# Point mutations in a nanobody designed against a Rieske domain-containing protein

Target, a Rieske domain-containing protein: MTDWIRVCATSDLLPGEFQVAFDGDTAIAVFNIDGSLYAVEDICTHDGGELAGGPIEGFEVECPRHGAKFDLRTGEALCAPAYVPIAKFPVKIENDQVWTRDDR

Starting nanobody (VHH): AVQLQASGGGFVQPGGSLRLSCAASGFLSSIYYEGWFRQAPGKEREFVSAIGVNSERTYYADSVKGRFTISRDNSKNTVYLQMNSLRAEDTATYYCAAFGARSFGNPGSSIYWGQGTQVTVSS

The two are predicted to dock like this:
Amino acid sequence: MTDWIRVCATSDLLPGEFQVAFDGDTAIAVFNIDGSLYAVEDICTHDGGELAGGPIEGFEVECPRHGAKFDLRTGEALCAPAYVPIAKFPVKIENDQVWTRDDR
Amino acid sequence: AVQLQASGGGFVQPGGSLRLSCAASGFLSSIYYEGWFRQAPGKEREFVSAIGVNSERTYYADSVKGRFTISRDNSKNTVYLQMNSLRAEDTATYYCAAFGARSFGNPGSSIYWGQGTQVTVSS
């Protein structure tokens, strides 16, 4: 279990945007969807590459390479070719900063 | 296996600059981030900077934003960290690192570490 790490200022993570932070050996992507924050591991469980940066629709992020979709609220894989969920992580706002951690 | 070789450390006065290099070799197709961590004596290893291998997006710890610049030369499989406006608190062993997928279809990644290179900032 690691301590909370700072991701960015809240003003640097506007609705529709994402930021990536690195907590030890874990890349964590934090998404702002309509003012709510969601933190997940920045890896597509299909091909092992970056997940963040692909299309976002509602609460779904699409892997930019092969079209696998994941629900940002739950981590669930929503369609082929991914079948394994992505990890979810806690996220909070404190003193106008966004914080997350790998709590596994 | 991925092998990472860091170099470019040294002794510098406050306000000075250094450029670190990290050459990667071996099985590179699974690597999706490359970057730098550092560890000062008595402290935990902390994130410094990373660059996406395919996306080329760059990320920086707050303590180094505006002073450090990460870049990648794809032809040499080498990542650079240009460190400007160095401060005493930047003194640490700097480790280059690569994030690779553990395997396709599995959650999570593994990290590969290079040997450290010492950066010392002192009067």

The site combines a hydrophobic patch on the target's strands (F18, V20, F22 and A27) with an acidic border (D25, E41, D42 and E50). Binder residues Y33, F47, A50, Y59 and F99 gather around target F22, while binder Y33 and S55 hydrogen-bond to the border. Binder D62, in the framework, forms a salt bridge with target R6.

Residues are numbered sequentially along each chain, without an antibody numbering scheme. Each mutant is compared with the baseline, the best design up to that point. All structures and effects described here are computed predictions, and none has been checked by experiment.

## G108R

Binder G108, in CDR3, only grazes target E41 and I43. With arginine here, predicted binding is essentially unchanged, and the starting design remains the baseline. The new side chain lies against target R104, where repulsion between like charges may cancel the benefit of packing.

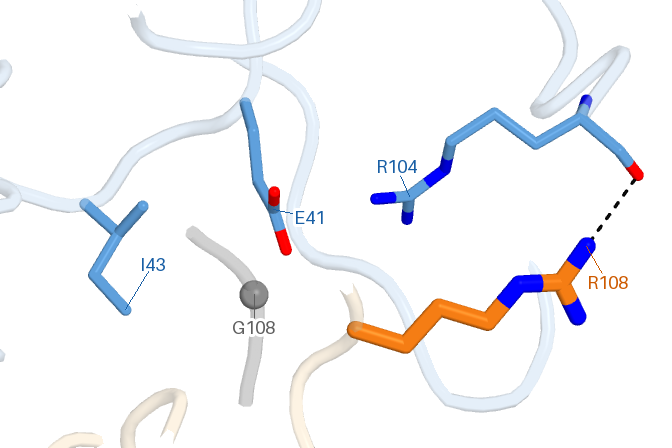
G108R near target E41, I43 and R104, with the old residue in gray, the new side chain in orange and target residues in blue. Each close-up shows one of several predicted models, with close polar atoms joined by dashes; the text follows the consensus of the predictions, so the two can differ.

## Y33H

In CDR1, binder Y33 packs against target F22, A27 and E50 and hydrogen-bonds to D42 and E50. Histidine in its place is predicted to weaken binding. The mutant cannot be placed reliably on the target, but a shorter side chain probably struggles to reach both the hydrophobic patch and the acids.

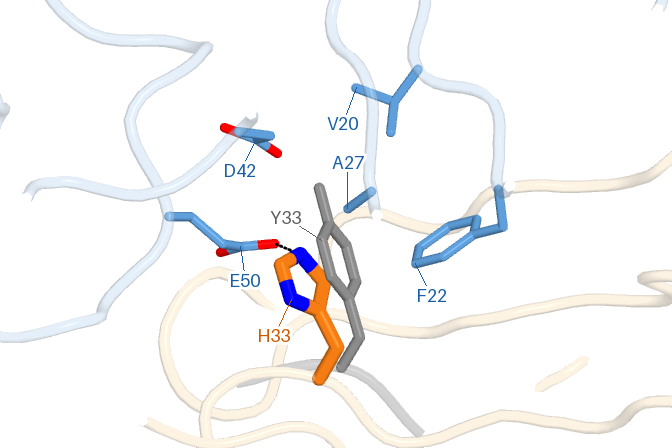
Y33H with target V20, F22, A27, D42 and E50.

## G52Y

Tyrosine replaces binder G52, a CDR2 residue in light contact with target E50. Predicted affinity falls sharply, and no dependable bound structure emerges. There may be too little room for a ring where the glycine sits.

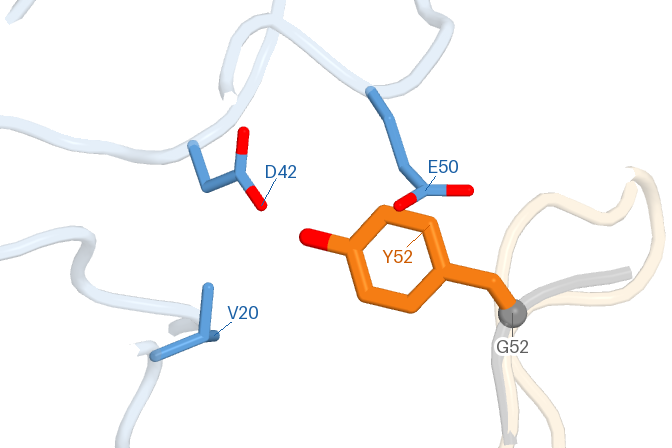
G52Y laid onto the baseline pose, with target V20, D42 and E50.

## Y33K

This mutation puts lysine in place of binder Y33, which bridges target F22 and A27 and the acids D42 and E50. Computed binding goes down. The lysine's contacts are uncertain; its charge could suit the acids, but a flexible chain is probably a poor substitute for the ring.

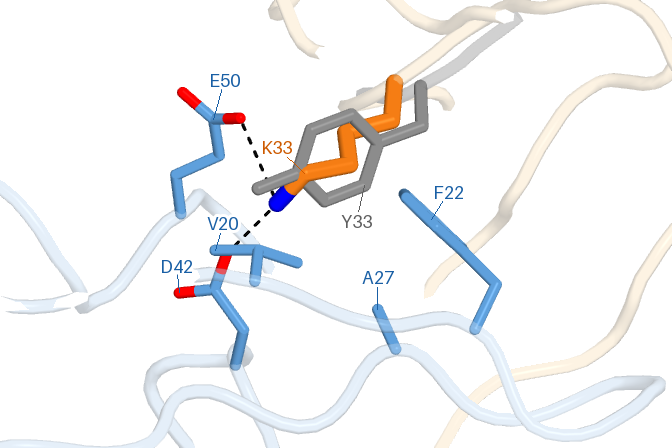
Y33K with target V20, F22, A27, D42 and E50.

## Y32H

Binder Y32, in CDR1, rests on target I43, G49 and E50. The histidine mutant is predicted to bind worse. Its position on the target is unresolved, though a smaller, more polar ring would plausibly cover this loop surface less well.

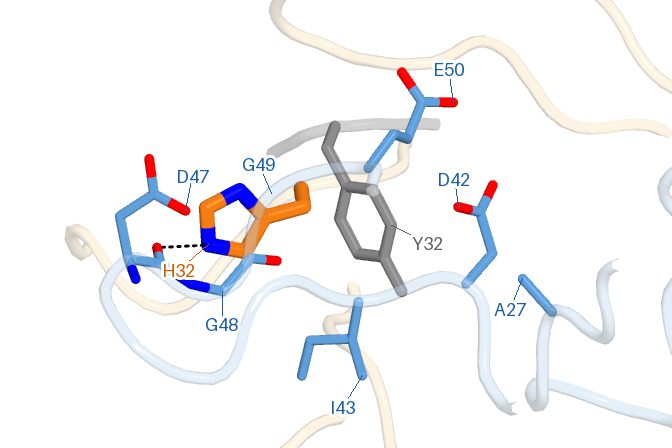
Y32H with nearby target residues, including I43, G48, G49 and E50.

## Y32R

Arginine replaces the same binder tyrosine, beside target I43, G49 and E50. The result is a large predicted loss, with no trustworthy model of the complex. Together with Y32H, this suggests that a broad aromatic face matters more here than a charge complementary to E50.

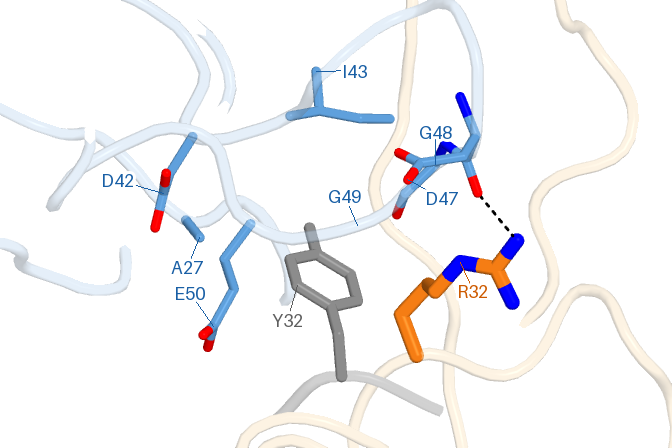
Y32R with nearby target residues, including I43, D47, G49 and E50.

## N106R

Binder N106, in CDR3, has no consistent contact with the target. When it becomes arginine, predicted affinity rises, and the mutant becomes the baseline. R106 also lacks a steady partner in this model, and binder F37 loses its contact with target G24, so the contacts do not explain the gain. Long-range attraction to the acidic target is one possibility.

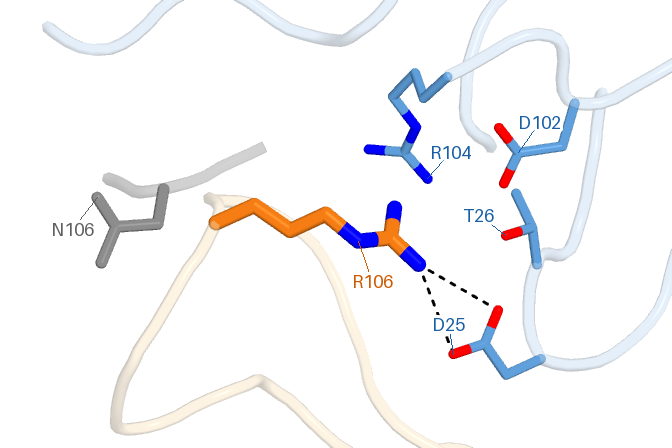
N106R with the earlier binder laid onto the new pose, near target D25, T26, D102 and R104.

## I111S

Serine replaces binder I111, a CDR3 residue lying against target D25. The mutation is predicted to weaken binding and leaves the bound arrangement in doubt. Serine probably lacks the bulk to preserve that contact or to support the loop around it.

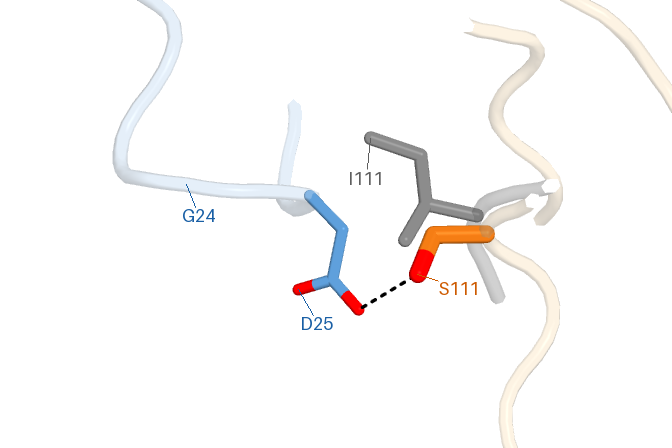
I111S with target G24 and D25.

## G108R

Arginine again replaces binder G108, which still skims target E41 and I43, now with N106R present. This time computed binding goes down. R108 finds no stable partner, and binder F99 loses a contact it makes with target T26 in the baseline. Two closely spaced arginines may unsettle CDR3.

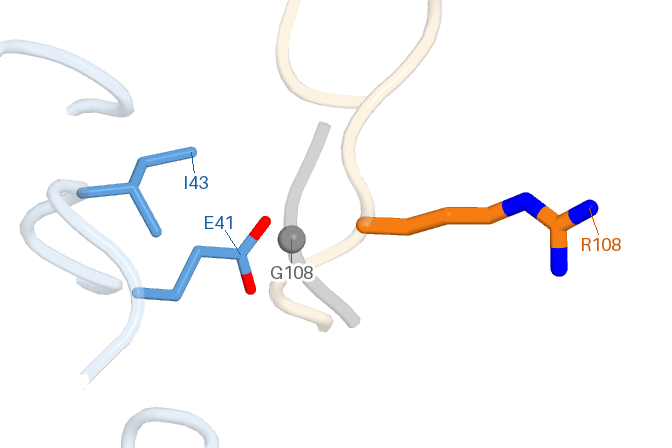
G108R with target E41 and I43.

## G108M

Methionine brings an uncharged side chain to binder position 108, where glycine brushes target E41 and I43. Predicted affinity falls. M108 makes only a glancing contact with I43, and neighboring binder S109 loses its hydrogen bond to the target D25 backbone and its own backbone bond to target E41. Bulk therefore seems able to disturb this loop even without charge.

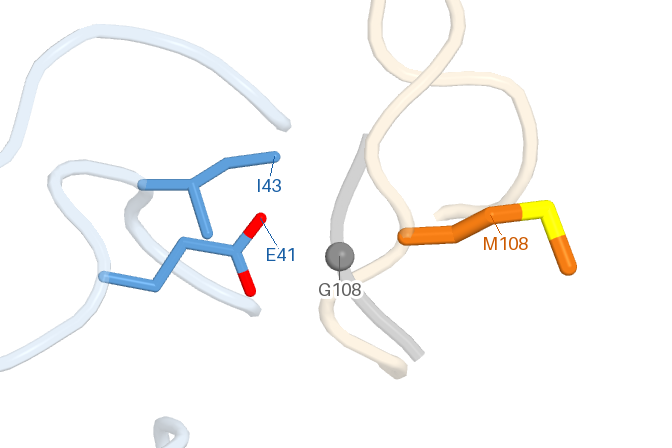
G108M with target E41 and I43.

## S55N

In CDR2, binder S55 hydrogen-bonds to target E50 through both its backbone and its hydroxyl. The asparagine mutant is predicted to bind far worse, and its contacts cannot be assigned with confidence. Asparagine can also donate hydrogen bonds, but its longer side chain probably does not fit the close geometry around this carboxylate.

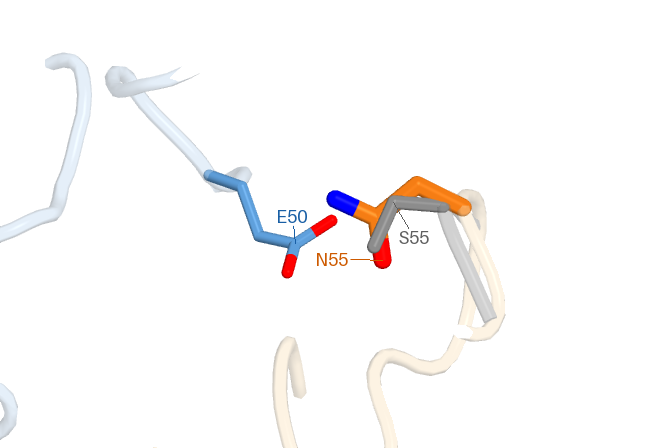
S55N laid onto the baseline pose, with target E50.

## A101G

Binder A101, in CDR3, lightly touches target I43 and G48, and glycine removes its methyl group. Computed binding drops steeply, without a well-defined complex. Such light contacts hardly explain a loss of this size, and added flexibility in CDR3 may be responsible.

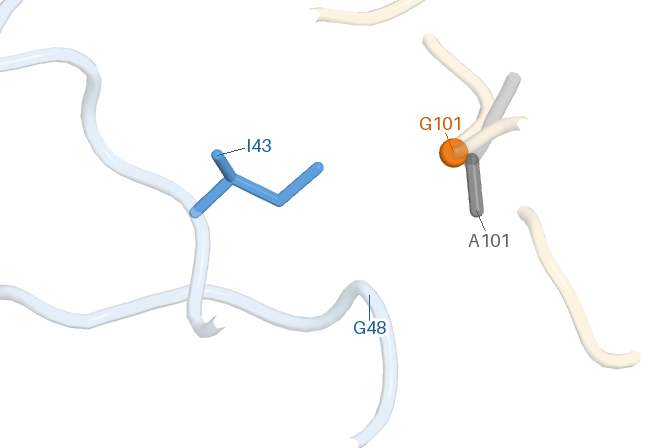
A101G with target I43 and G48.

## Y33R

Arginine takes the place of binder Y33, which packs against target F22, A27 and E50 and hydrogen-bonds to D42 and E50. The outcome is a predicted loss.

R33 still contacts F22 and E50 and forms salt bridges with both acids, and binder Y32 gains a contact with target G48. However, the A27 contact disappears, binder F99 leaves target T26, and binder S109 loses hydrogen bonds to target D25 and E41. The salt bridges apparently do not make up for the missing ring and the poorer fit of CDR3.

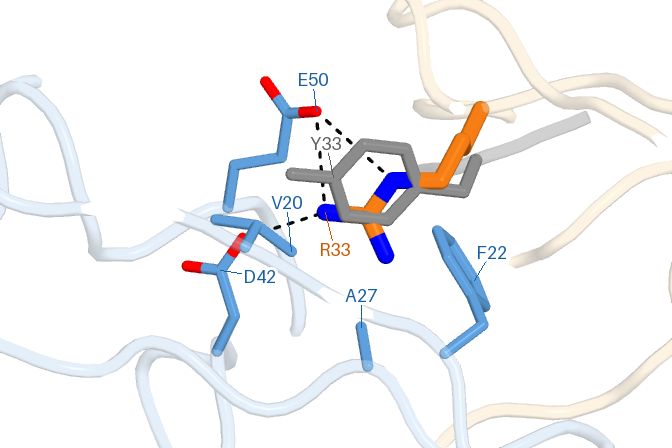
Y33R with target V20, F22, A27, D42 and E50.

## G52T

Binder G52, just within reach of target E50, becomes threonine. This is predicted to weaken binding greatly, and the mutant has no reliable placement. Since threonine and tyrosine are both so costly, the position probably needs either glycine's small size or its backbone freedom.

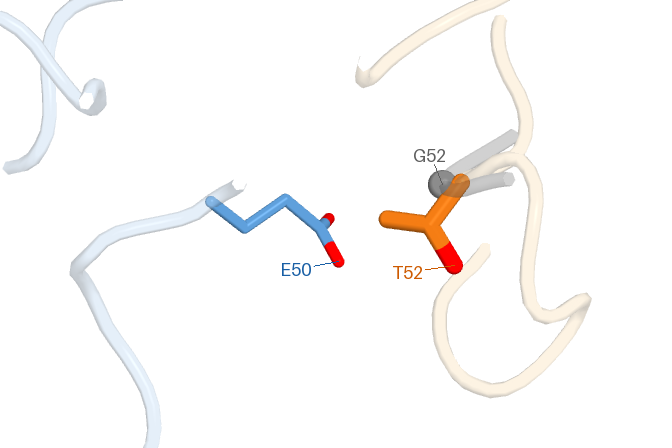
G52T laid onto the baseline pose, with target E50.

## F99Y

Binder F99, in CDR3, sits against target F22, D25 and T26, and tyrosine adds a hydroxyl to its ring. The mutant is predicted to bind better, so F99Y joins N106R in the baseline. Y99 retains the packing and adds a hydrogen bond to the backbone of target G24. The gain likely comes from adding a polar interaction without giving up the aromatic fit.

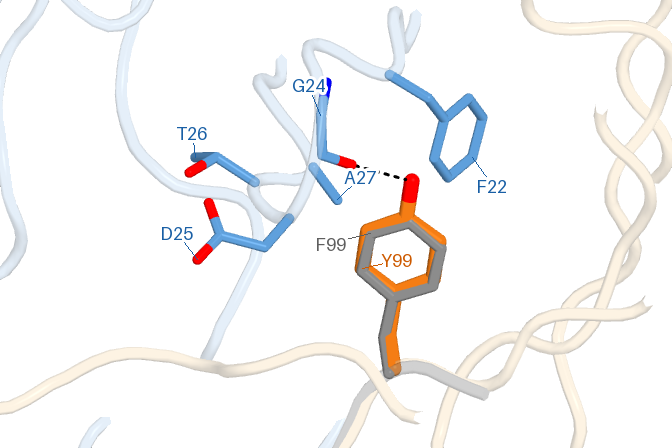
F99Y with target F22, G24, D25, T26 and A27.

## Y33F

Phenylalanine removes the hydroxyl through which binder Y33 bonds to target D42 and E50, leaving the ring that meets F22 and A27. Predicted affinity falls sharply, and the binding mode is uncertain. Histidine, lysine and arginine each cost less, although against earlier baselines. This suggests that the acids need a hydrogen-bond donor here, and that tyrosine best combines one with packing.

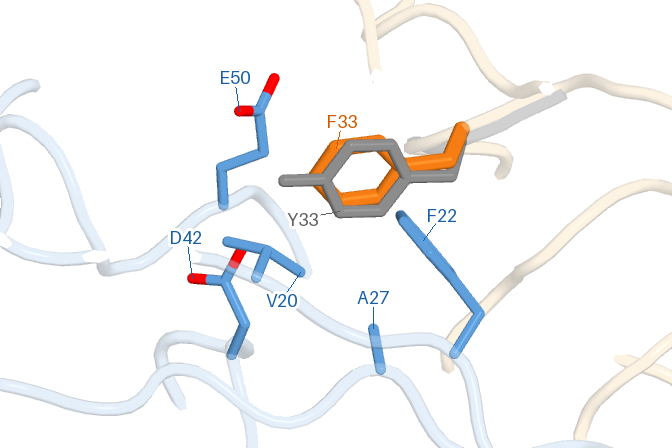
Y33F laid onto the baseline pose, with target V20, F22, A27, D42 and E50.

## S109G

Binder S109, in CDR3, hydrogen-bonds through its side chain to target E41 and the D25 backbone, and through its own backbone to E41. With glycine here, computed binding goes up, and S109G is carried forward. Only the backbone bond to E41 remains, so the contacts alone do not account for the gain. Glycine may let the loop adopt a less strained conformation.

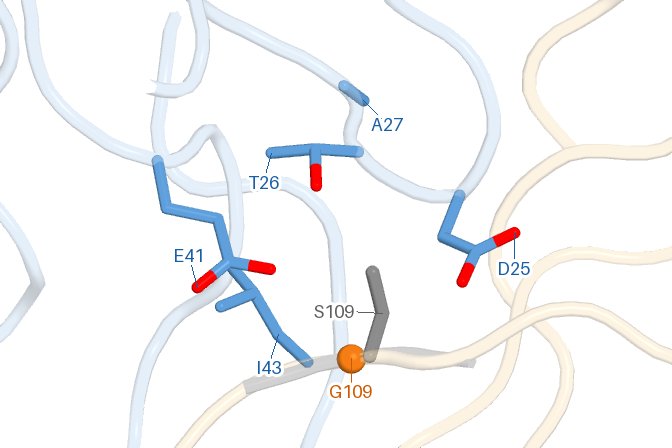
S109G with target D25, T26, A27, E41 and I43.

## G108R

Binder G108, in marginal contact with target E41 and I43, becomes arginine in a baseline carrying N106R, F99Y and S109G. A large predicted loss follows, and the mutation is not kept.

R108 forms salt bridges with target D25 and D102 and a hydrogen bond to T26, and binder A101 settles against target G48. Yet R108 also presses against target R104, binder R102 comes close to that same positive charge, and binder R106 loses the contact it has with R104 in this baseline. Binder Y33 also loses its hydrogen bond to target E50. Crowded positive charges and the disturbance at Y33 plausibly outweigh the new interactions.

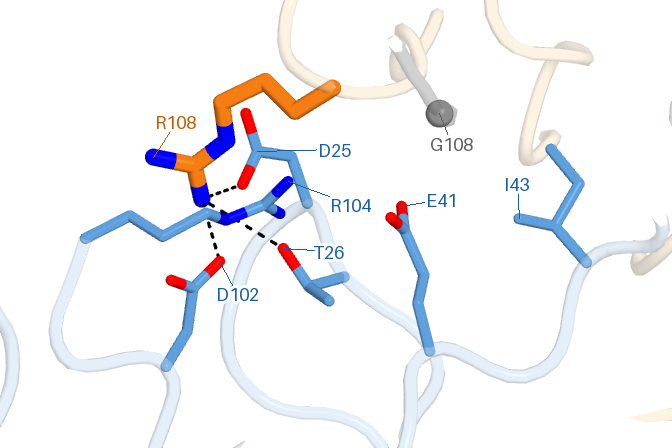
G108R with target D25, T26, E41, I43, D102 and R104.

## The resulting design

The best design carries F99Y, N106R and S109G, all in CDR3. It is predicted to bind far better than the starting nanobody, and its interface is modelled with confidence.

Final sequence: AVQLQASGGGFVQPGGSLRLSCAASGFLSSIYYEGWFRQAPGKEREFVSAIGVNSERTYYADSVKGRFTISRDNSKNTVYLQMNSLRAEDTATYYCAAYGARSFGRPGGSIYWGQGTQVTVSS

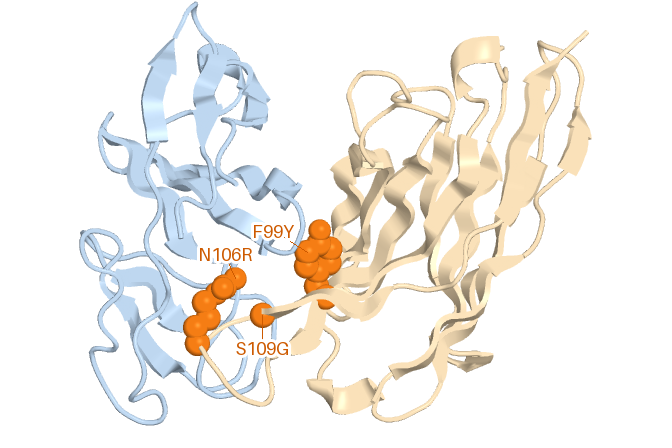
The final complex, with the target in pale blue, the binder in pale orange and the side chains that differ from the start as orange spheres.

## What the target asks of a binder

The predictions favor aromatic side chains that pack around target F22 while offering a hydroxyl to the polar groups beside it. Binder Y33 does this with target D42 and E50, and binder Y99 with the G24 backbone. Tyrosine is also preferred at binder position 32, over target I43 and G49. Binder F47, A50, R57 and Y59 cover more of the hydrophobic patch, and binder D62 and P107 meet target R6 and V84 respectively, but no mutant tests these positions.

Near target E50, the predictions favor small residues: glycine at binder position 52 and serine at 55. In CDR3 they favor alanine at 101, isoleucine at 111 and glycine at 108 and 109, with the backbone of 109 bonded to target E41. Arginine is preferred to asparagine at 106, for unclear reasons, since it ends up beside target R104.

The predictions argue against trading the CDR1 tyrosines for positive charges, removing the hydroxyl of Y33, or adding bulk at binder position 52, 55 or, once R106 is present, 108. Although the site is acidic, new salt bridges do not ensure better computed binding, especially when existing contacts are lost along the way.